The target is the polar-differentiation response regulator DivK from Planctomycetia.

Target sequence: MASPPSRSPDAPARNSRVLIVDDNKDLALSLARLLSILGYEVRTEFDGARGIEAAREFQPRAILLDIGLPRIDGYQVARTLRDEGLNMLIIAISGYGQEEDRRRSQQAGMDHHVTKPVDVKTIASLIGDPA

Starting minibinder: DEDEEDDEEEEERYYYRFNFDEKNKKEIIEDAFESLIKYITSYVKYSGGDKESIEKKLEKLRKEAEEKFKEFAKHDKKTFKKKIKKFLLDFFQ

Folding the sequences together gives this model.
Amino acid sequence: MASPPSRSPDAPARNSRVLIVDDNKDLALSLARLLSILGYEVRTEFDGARGIEAAREFQPRAILLDIGLPRIDGYQVARTLRDEGLNMLIIAISGYGQEEDRRRSQQAGMDHHVTKPVDVKTIASLIGDPA
Amino acid sequence: DEDEEDDEEEEERYYYRFNFDEKNKKEIIEDAFESLIKYITSYVKYSGGDKESIEKKLEKLRKEAEEKFKEFAKHDKKTFKKKIKKFLLDFFQ
């Protein structure tokens, strides 16, 4: 059987790994450090192609995915991961002046959407407590 | 007298795992404070707030965080850890 099982967004506690994919380096790095202090194990990538590779390698519980990525945007990243059968939680994050298209997010396989700037409490509640 | 060094390669792919047991309270405070300041700075850039308002918020944050973290450090490490995490979570409310 080559396909992974159905997604289960309600099993965050076994895996504390979080991947952040956002081309805003200051935002990605500072958020990663804050989440790590809260107990998560965090990796950052700054473009969609590297984000896809990191998702395969790091096998995160959740991905915080900027939808406004250059070249390969967040919708395409999410769709690529889902087409490969990867089940991790995908939280789409839109920037200032961008509006999330909820239909497009669902079709790409994104589980949640939040608008920047996003407080850390909201992010932690969506990911679930670290292990 | 060396020219400026170009050592920015690869630092953009960071892995973060914070180990409270390997750090003392001062290191934890410094890491938490730096991370919060950098995140707030990015937050303000995205919100489009004016620069003067941003600087005032950061100054207030510096003072509030310094006072709170000194208070937290008076507790045992288990309680200190909880208070740091709660402060970070609640700051954005």

All structures and binding effects here are computed, not measured, and may be mistaken.

## Candidate 1

The binder first receives p.Asp6Phe + p.Lys38Ala + p.Leu88Ile. Its Asp6 has no stable contact, Lys38 grazes the target's Ser30, and Leu88 rests on the target's Leu34 and Ile37.

Predicted affinity increases, making this the current lead. Ile88 also reaches the target's Leu38, and binder Leu36 now meets target Leu34, while Phe6 and Ala38 add no contacts. Fuller hydrophobic packing may explain the gain, though no mutation is isolated.

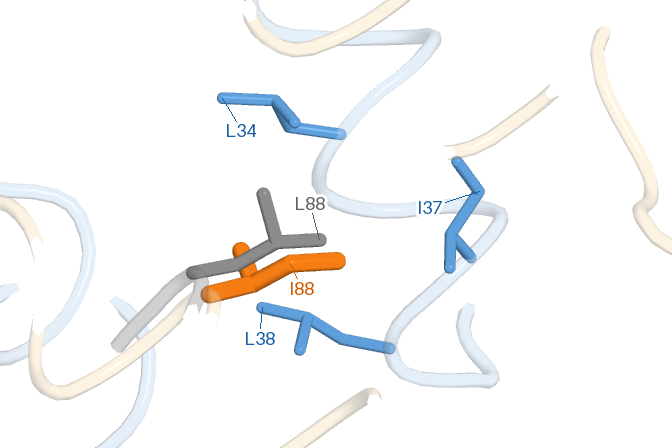
The binder's p.Leu88Ile beside target Leu34, Ile37 and Leu38, with the old side chain gray, the new one orange and target residues blue. These views use one predicted model apiece and draw its polar contacts as dashes; the description keeps to bonds found in a majority of the models.

## Candidate 2

In p.Arg17Ser + p.Lys85Gly, the binder replaces an arginine salt-bridged to the target's Glu41 and a lysine lying against its Leu38.

Predicted affinity decreases sharply, so the mutations are dropped. Both small replacements only skim the target, and binder Tyr15 stops packing against Glu41. Glycine may also destabilize helix 4, where it sits.

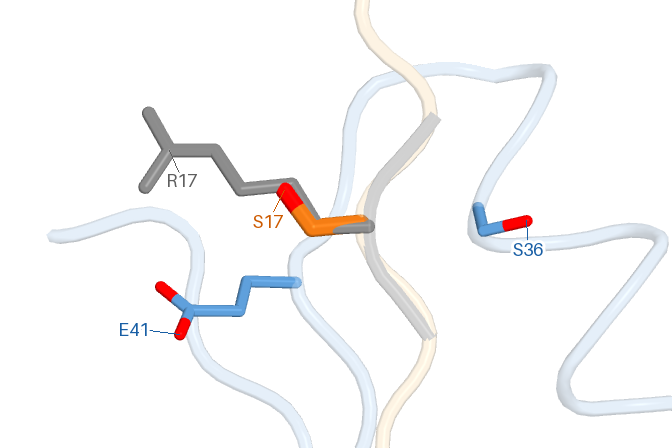
p.Arg17Ser with target Ser36 and Glu41.

## Candidate 3

Next comes p.Tyr16Leu + p.Ser47Tyr + p.Leu88Ile's replacement, p.Ile88Trp, + p.Asp90Gln. Binder Tyr16 covers target Leu29, Ala32 and Arg33 and pairs backbones with Val42. Ser47 brushes target Pro117, Ile88 sits on the Leu34, Ile37 and Leu38 patch, and Asp90 salt-bridges target Lys121.

The decrease in predicted affinity is large. The binder cannot be placed reliably, so contacts offer no explanation, although tryptophan may be too bulky for that patch.

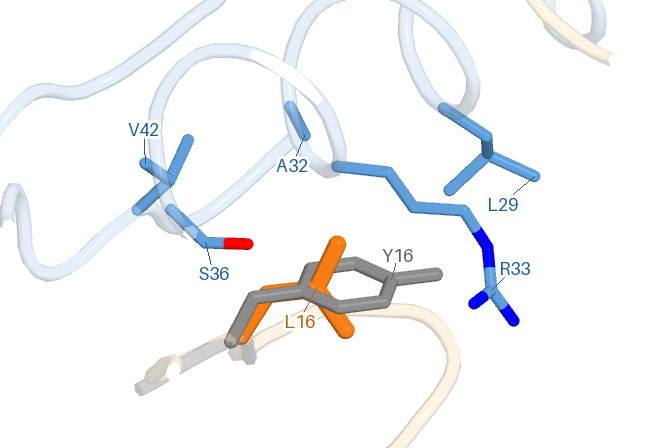
p.Tyr16Leu with target Leu29, Ala32, Arg33 and Val42.

## Candidate 4

With p.Phe20Thr + p.Glu34Tyr, the binder changes a loop ring touching the target's Ile37 and a helix 2 glutamate salt-bridged to its Arg33.

Predicted affinity decreases steeply. Neither replacement holds a contact, plausibly because threonine is too short and tyrosine lacks the complementary charge.

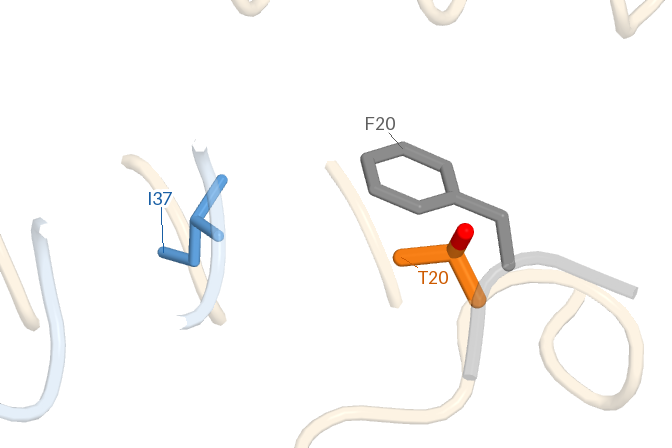
p.Phe20Thr with target Ile37.

## Candidate 5

The mutations are p.Tyr39His + p.Asp90Gln. From helix 2, binder Tyr39 touches target Leu27, Ser30, Leu31, Leu34 and Val120 and hydrogen-bonds to the Val118 backbone. Asp90 pairs with target Lys121.

A large decrease in predicted affinity follows. His39 keeps the backbone bond and adds a hydrogen bond to Ser30, but loses Leu27, Leu31 and Val120; Gln90 disengages. The smaller, more polar ring probably fills this hydrophobic site poorly.

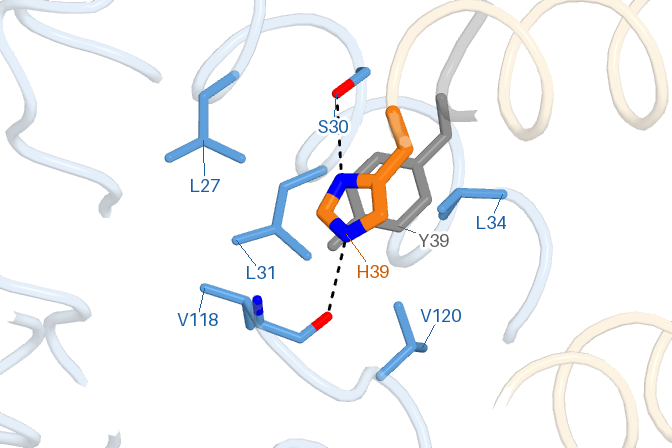
p.Tyr39His with target Leu27, Ser30, Leu31, Leu34, Val118 and Val120.

## Candidate 6

This candidate carries p.Tyr15Gly + p.Ile84Tyr + p.Phe92Trp. Binder Tyr15 hydrogen-bonds to target Glu41 and leans on Phe58, Ile84 grazes target Ile37, and Phe92 contacts target Leu34 and Val120.

Predicted affinity decreases greatly. No trustworthy binding arrangement emerges, so a loosened loop and crowding around helix 4 remain guesses.

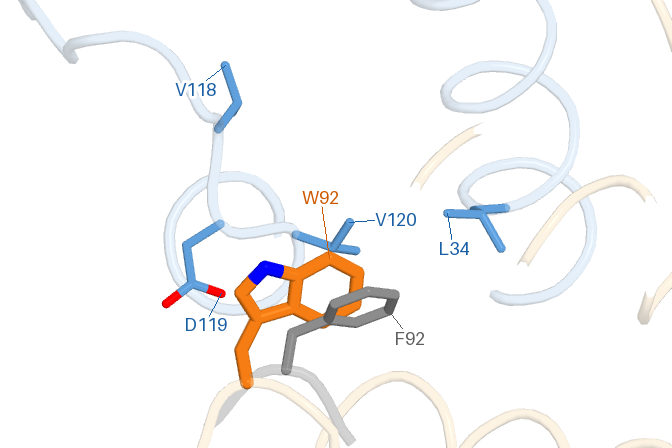
p.Phe92Trp with target Leu34, Val118, Asp119 and Val120.

## Candidate 7

Here the set is p.Glu12Asn + p.Phe18Tyr + p.Glu34His + p.Tyr39Glu. Binder Glu12 has no lasting contact, Phe18 lies on target Ser36 and Ile37, Glu34 pairs with target Arg33, and Tyr39 fills the site around target Leu31.

Predicted affinity decreases heavily. The binder shifts: Glu39 salt-bridges Arg33, binder Tyr43 takes over Leu31, and the other mutated residues hold no contacts. Binder Tyr14 and Tyr15 lose their hydrogen bonds to target Thr44 and Glu41. A carboxylate seems ill suited to the hydrophobic site.

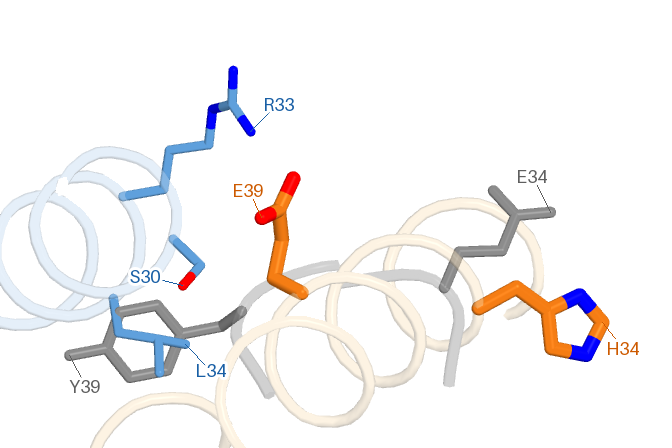
p.Tyr39Glu + p.Glu34His with target Ser30, Arg33 and Leu34, the old binder overlaid on the new pose.

## Candidate 8

The combination p.Tyr16Asp + p.Arg17Phe + p.Ser42Ile alters the binder's ring over target Leu29 and Ala32, its salt bridge to Glu41, and a serine against target Leu27.

The result is a large decrease in predicted affinity. Ile42 keeps Leu27, but the binder moves and positions 16 and 17 detach, along with the neighboring hydrogen bonds. Aspartate likely cannot replace a ring on this largely nonpolar surface.

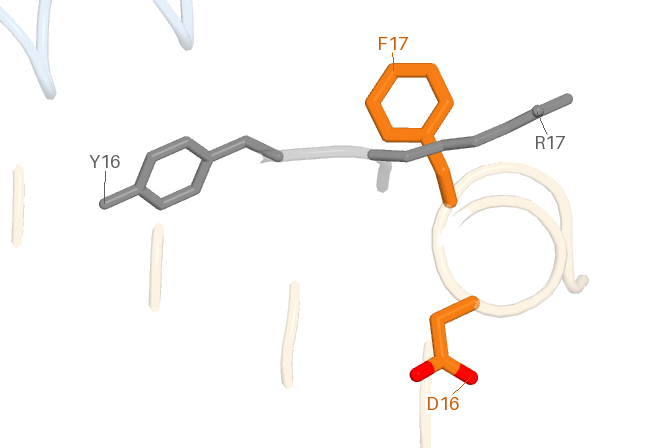
p.Tyr16Asp + p.Arg17Phe, the old binder overlaid on the new pose, with no target residue near enough to draw.

## Candidate 9

In p.Tyr15Glu + p.Arg17Leu + p.Tyr46Trp + p.Lys85Gln, binder Tyr15 and Arg17 start against target Glu41, Tyr46 against Lys116 and Pro117, and Lys85 against Leu38.

Predicted affinity decreases. Trp46 touches target Asn24, Leu27 and Lys116, and Gln85 keeps Leu38 while hydrogen-bonding to the Ile37 backbone. However, Glu15 and Leu17 let go, and binder Tyr16 and Phe92 lose some packing. Repulsion between Glu15 and Glu41 may contribute.

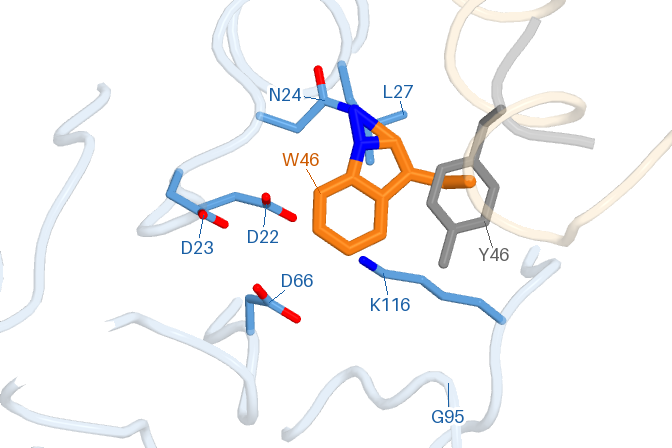
p.Tyr46Trp with target Asn24, Leu27, Gly95 and Lys116.

## Candidate 10

Next is p.Glu11Pro + p.Lys85Ile + p.Ile88Glu + p.Leu89Ala. Binder Glu11 has no stable partner, while the three helix 4 residues all touch target Leu38, Ile88 also covering Leu34 and Ile37.

Predicted affinity decreases markedly. Ile85 retains Leu38, but Glu88 leaves the patch and lands near the target's like-charged Asp119, which Ala89 merely brushes. Binder Phe20 and Phe92 also lose packing. Trading nonpolar bulk for charge probably displaces the helix.

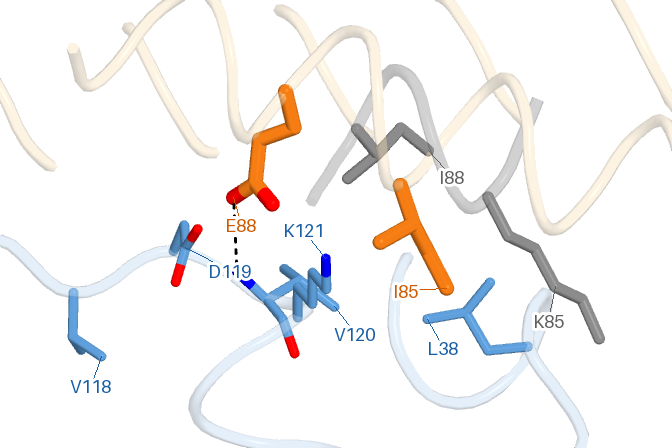
p.Ile88Glu + p.Lys85Ile with target Leu38, Asp119, Val120 and Lys121, the old binder overlaid on the new pose.

## Candidate 11

The pair p.Arg17Glu + p.Leu89Ile reverses the binder charge facing target Glu41 and reshapes a side chain on target Leu38.

Predicted affinity is essentially unchanged, and the current lead stays. Glu17 sits near Glu41 despite their like charges, Ile89 keeps Leu38 and adds target Lys121, and binder Asp90 loses its salt bridge. Neither bridge appears essential, pointing suspicion in candidate 2 toward Gly85.

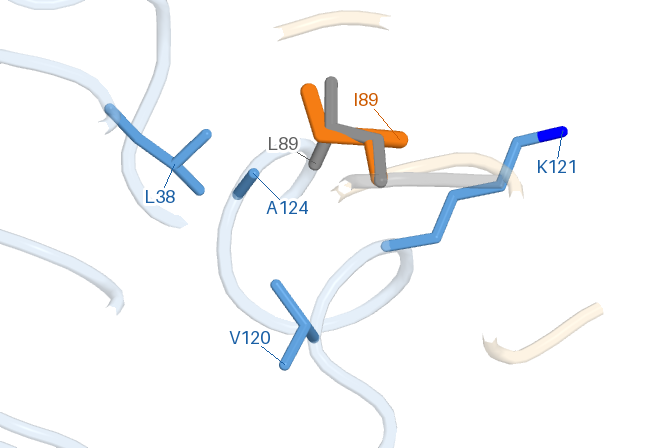
p.Leu89Ile with target Leu38, Val120, Lys121 and Ala124.

## Candidate 12

Both p.Tyr16Phe + p.Ser42Ala remove a binder hydroxyl, one from the ring over target Leu29, Ala32 and Arg33, the other beside target Leu27.

Predicted affinity increases, giving a new current lead. Phe16 preserves the packing and backbone pairing with target Val42. Ala42 adds target Asp26, although binder Tyr39 loses Leu27. Shedding hydroxyls may make burial cheaper, and alanine favors helices, but the effects cannot be separated.

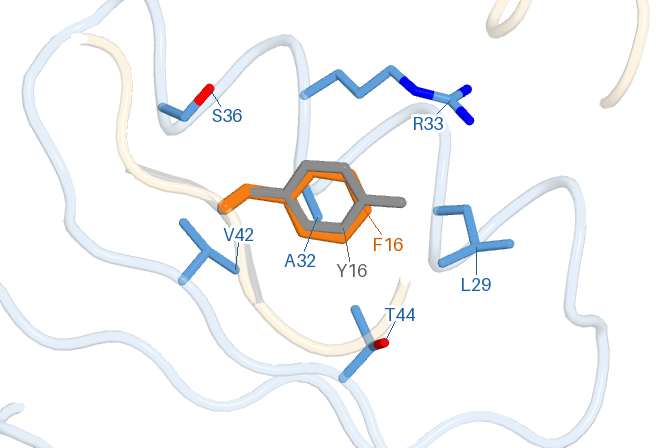
p.Tyr16Phe with target Leu29, Ala32, Arg33 and Val42.

## Candidate 13

For p.Arg13His + p.Arg17Thr + p.Phe18Tyr, binder Arg13 starts just within reach of target Thr44, Arg17 now only grazes Ser36, and Phe18 rests on Ser36 and Ile37.

Predicted affinity holds steady, so nothing is kept. His13 and Tyr18 mirror their predecessors. Thr17 meets target Glu41 as binder Tyr15 loses it, perhaps an even exchange.

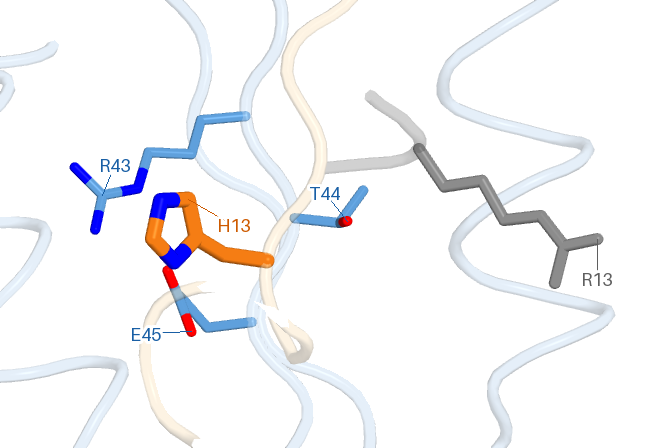
p.Arg13His with target Arg43, Thr44 and Glu45, the old binder overlaid on the new pose.

## Candidate 14

In p.Arg13His + p.Ser35Ala, the same peripheral arginine changes alongside a binder serine touching target Leu34.

No real change in predicted affinity results, and the current lead remains. His13 stays marginal, while Ala35 touches target Arg33 and Leu34, suggesting the hydroxyl is dispensable.

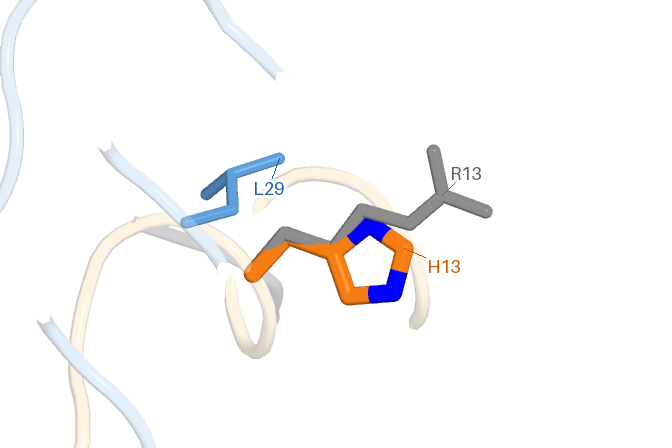
p.Arg13His with target Leu29.

## Candidate 15

This set is p.Ala42Gly + p.Ser47Val + p.Asp90Ile + p.Phe92Met. Binder Ala42 contacts target Asp26 and Leu27, Ser47 skims Tyr96, Asp90 pairs with Lys121, and Phe92 covers Leu34 and Val120.

Predicted affinity stays about level, and the set is dropped. Gly42 and Ile90 surrender contacts, Met92 moves to target Asp119, and Val47 gains target Pro117. Gains may offset losses, though the contacts leave this unclear.

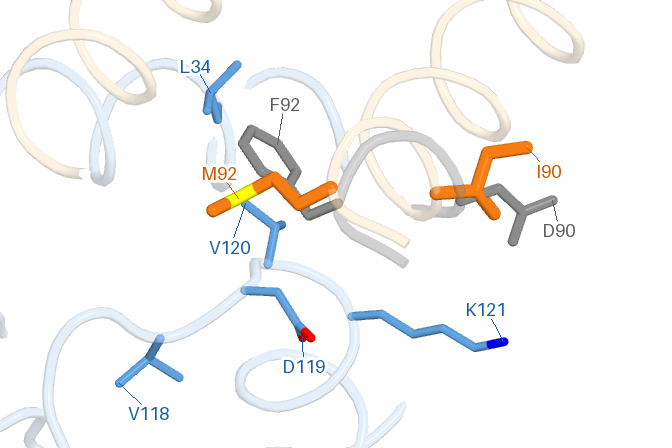
p.Phe92Met + p.Asp90Ile with target Leu34, Asp119, Val120 and Lys121.

## Candidate 16

The mutations are p.Tyr14Leu + p.Phe18Tyr + p.Tyr43Ser + p.Ser47Lys. Binder Tyr14 pairs backbones with target Thr44 and touches Phe46, Phe18 lies on Ser36 and Ile37, Tyr43 meets Pro117, and Ser47 grazes Tyr96.

Predicted affinity increases, and this becomes the current lead. Leu14 keeps its contacts and adds a backbone hydrogen bond to Thr44. Tyr18 and Ser43 retain their partners, while Lys47 reaches Pro117. The extra bond and packing could both help, but neither is isolated.

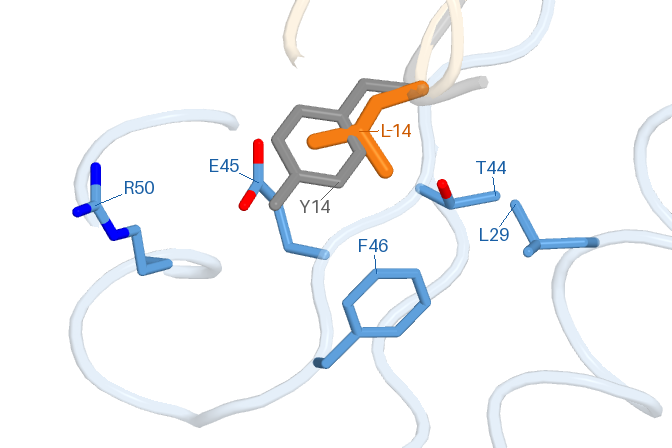
p.Tyr14Leu with target Leu29, Thr44 and Phe46.

## Candidate 17

Within helix 2, p.Ser35Asp + p.Leu36Val + p.Lys47Phe replaces binder residues touching, respectively, target Arg33 and Leu34, Leu34 alone, and Pro117.

Predicted affinity decreases. Asp35 keeps its neighbors, Phe47 adds target Lys116, and binder Lys45 salt-bridges target Asp26. Yet Val36 hardly reaches Leu34, binder Ile88 loses it, and binder Ser43 and Tyr46 leave Pro117. Thinner hydrophobic packing probably outweighs the additions.

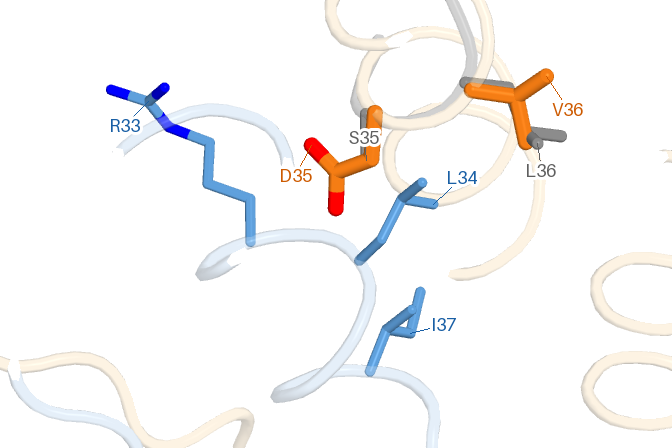
p.Ser35Asp + p.Leu36Val with target Arg33, Leu34 and Ile37.

## What the predictions favor

Candidate 16 is best overall, combining its mutations with those of candidates 1 and 12 for a large increase in predicted affinity over the start.

Final minibinder: DEDEEFDEEEEERLYFRYNFDEKNKKEIIEDAFESLIAYITASVKYKGGDKESIEKKLEKLRKEAEEKFKEFAKHDKKTFKKKIKKFILDFFQ

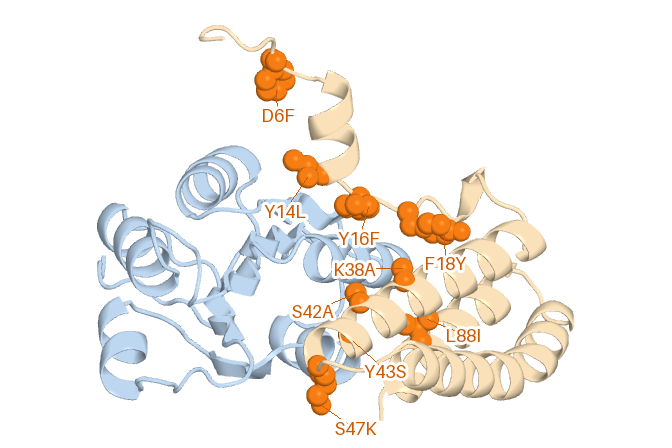
The final complex, with the target pale blue, the binder pale orange and the mutated side chains as orange spheres.

The predictions favor nonpolar coverage of the target's Leu34, Ile37 and Leu38, using binder Leu36, Ile88 and leucine or isoleucine at 89, flanked by Phe20 and Lys85. Binder position 39 appears to need tyrosine, which packs around target Leu31 and hydrogen-bonds to the Val118 backbone. Small Ala42 suits target Leu27, while binder Tyr46 and Lys47 cover Pro117.

Along the target's strand, they favor backbone pairing from binder Leu14 and Phe16 to Thr44 and Val42, with rings at binder positions 15, 16 and 18. Salt bridges from binder positions 17 and 90 look optional.

The changes to avoid, all tested only in combination, are acids at binder positions 15, 16, 39 and 88, glycine at 15 or 85, smaller side chains at 20, 36 and 39, loss of Glu34, and tryptophan in helix 4.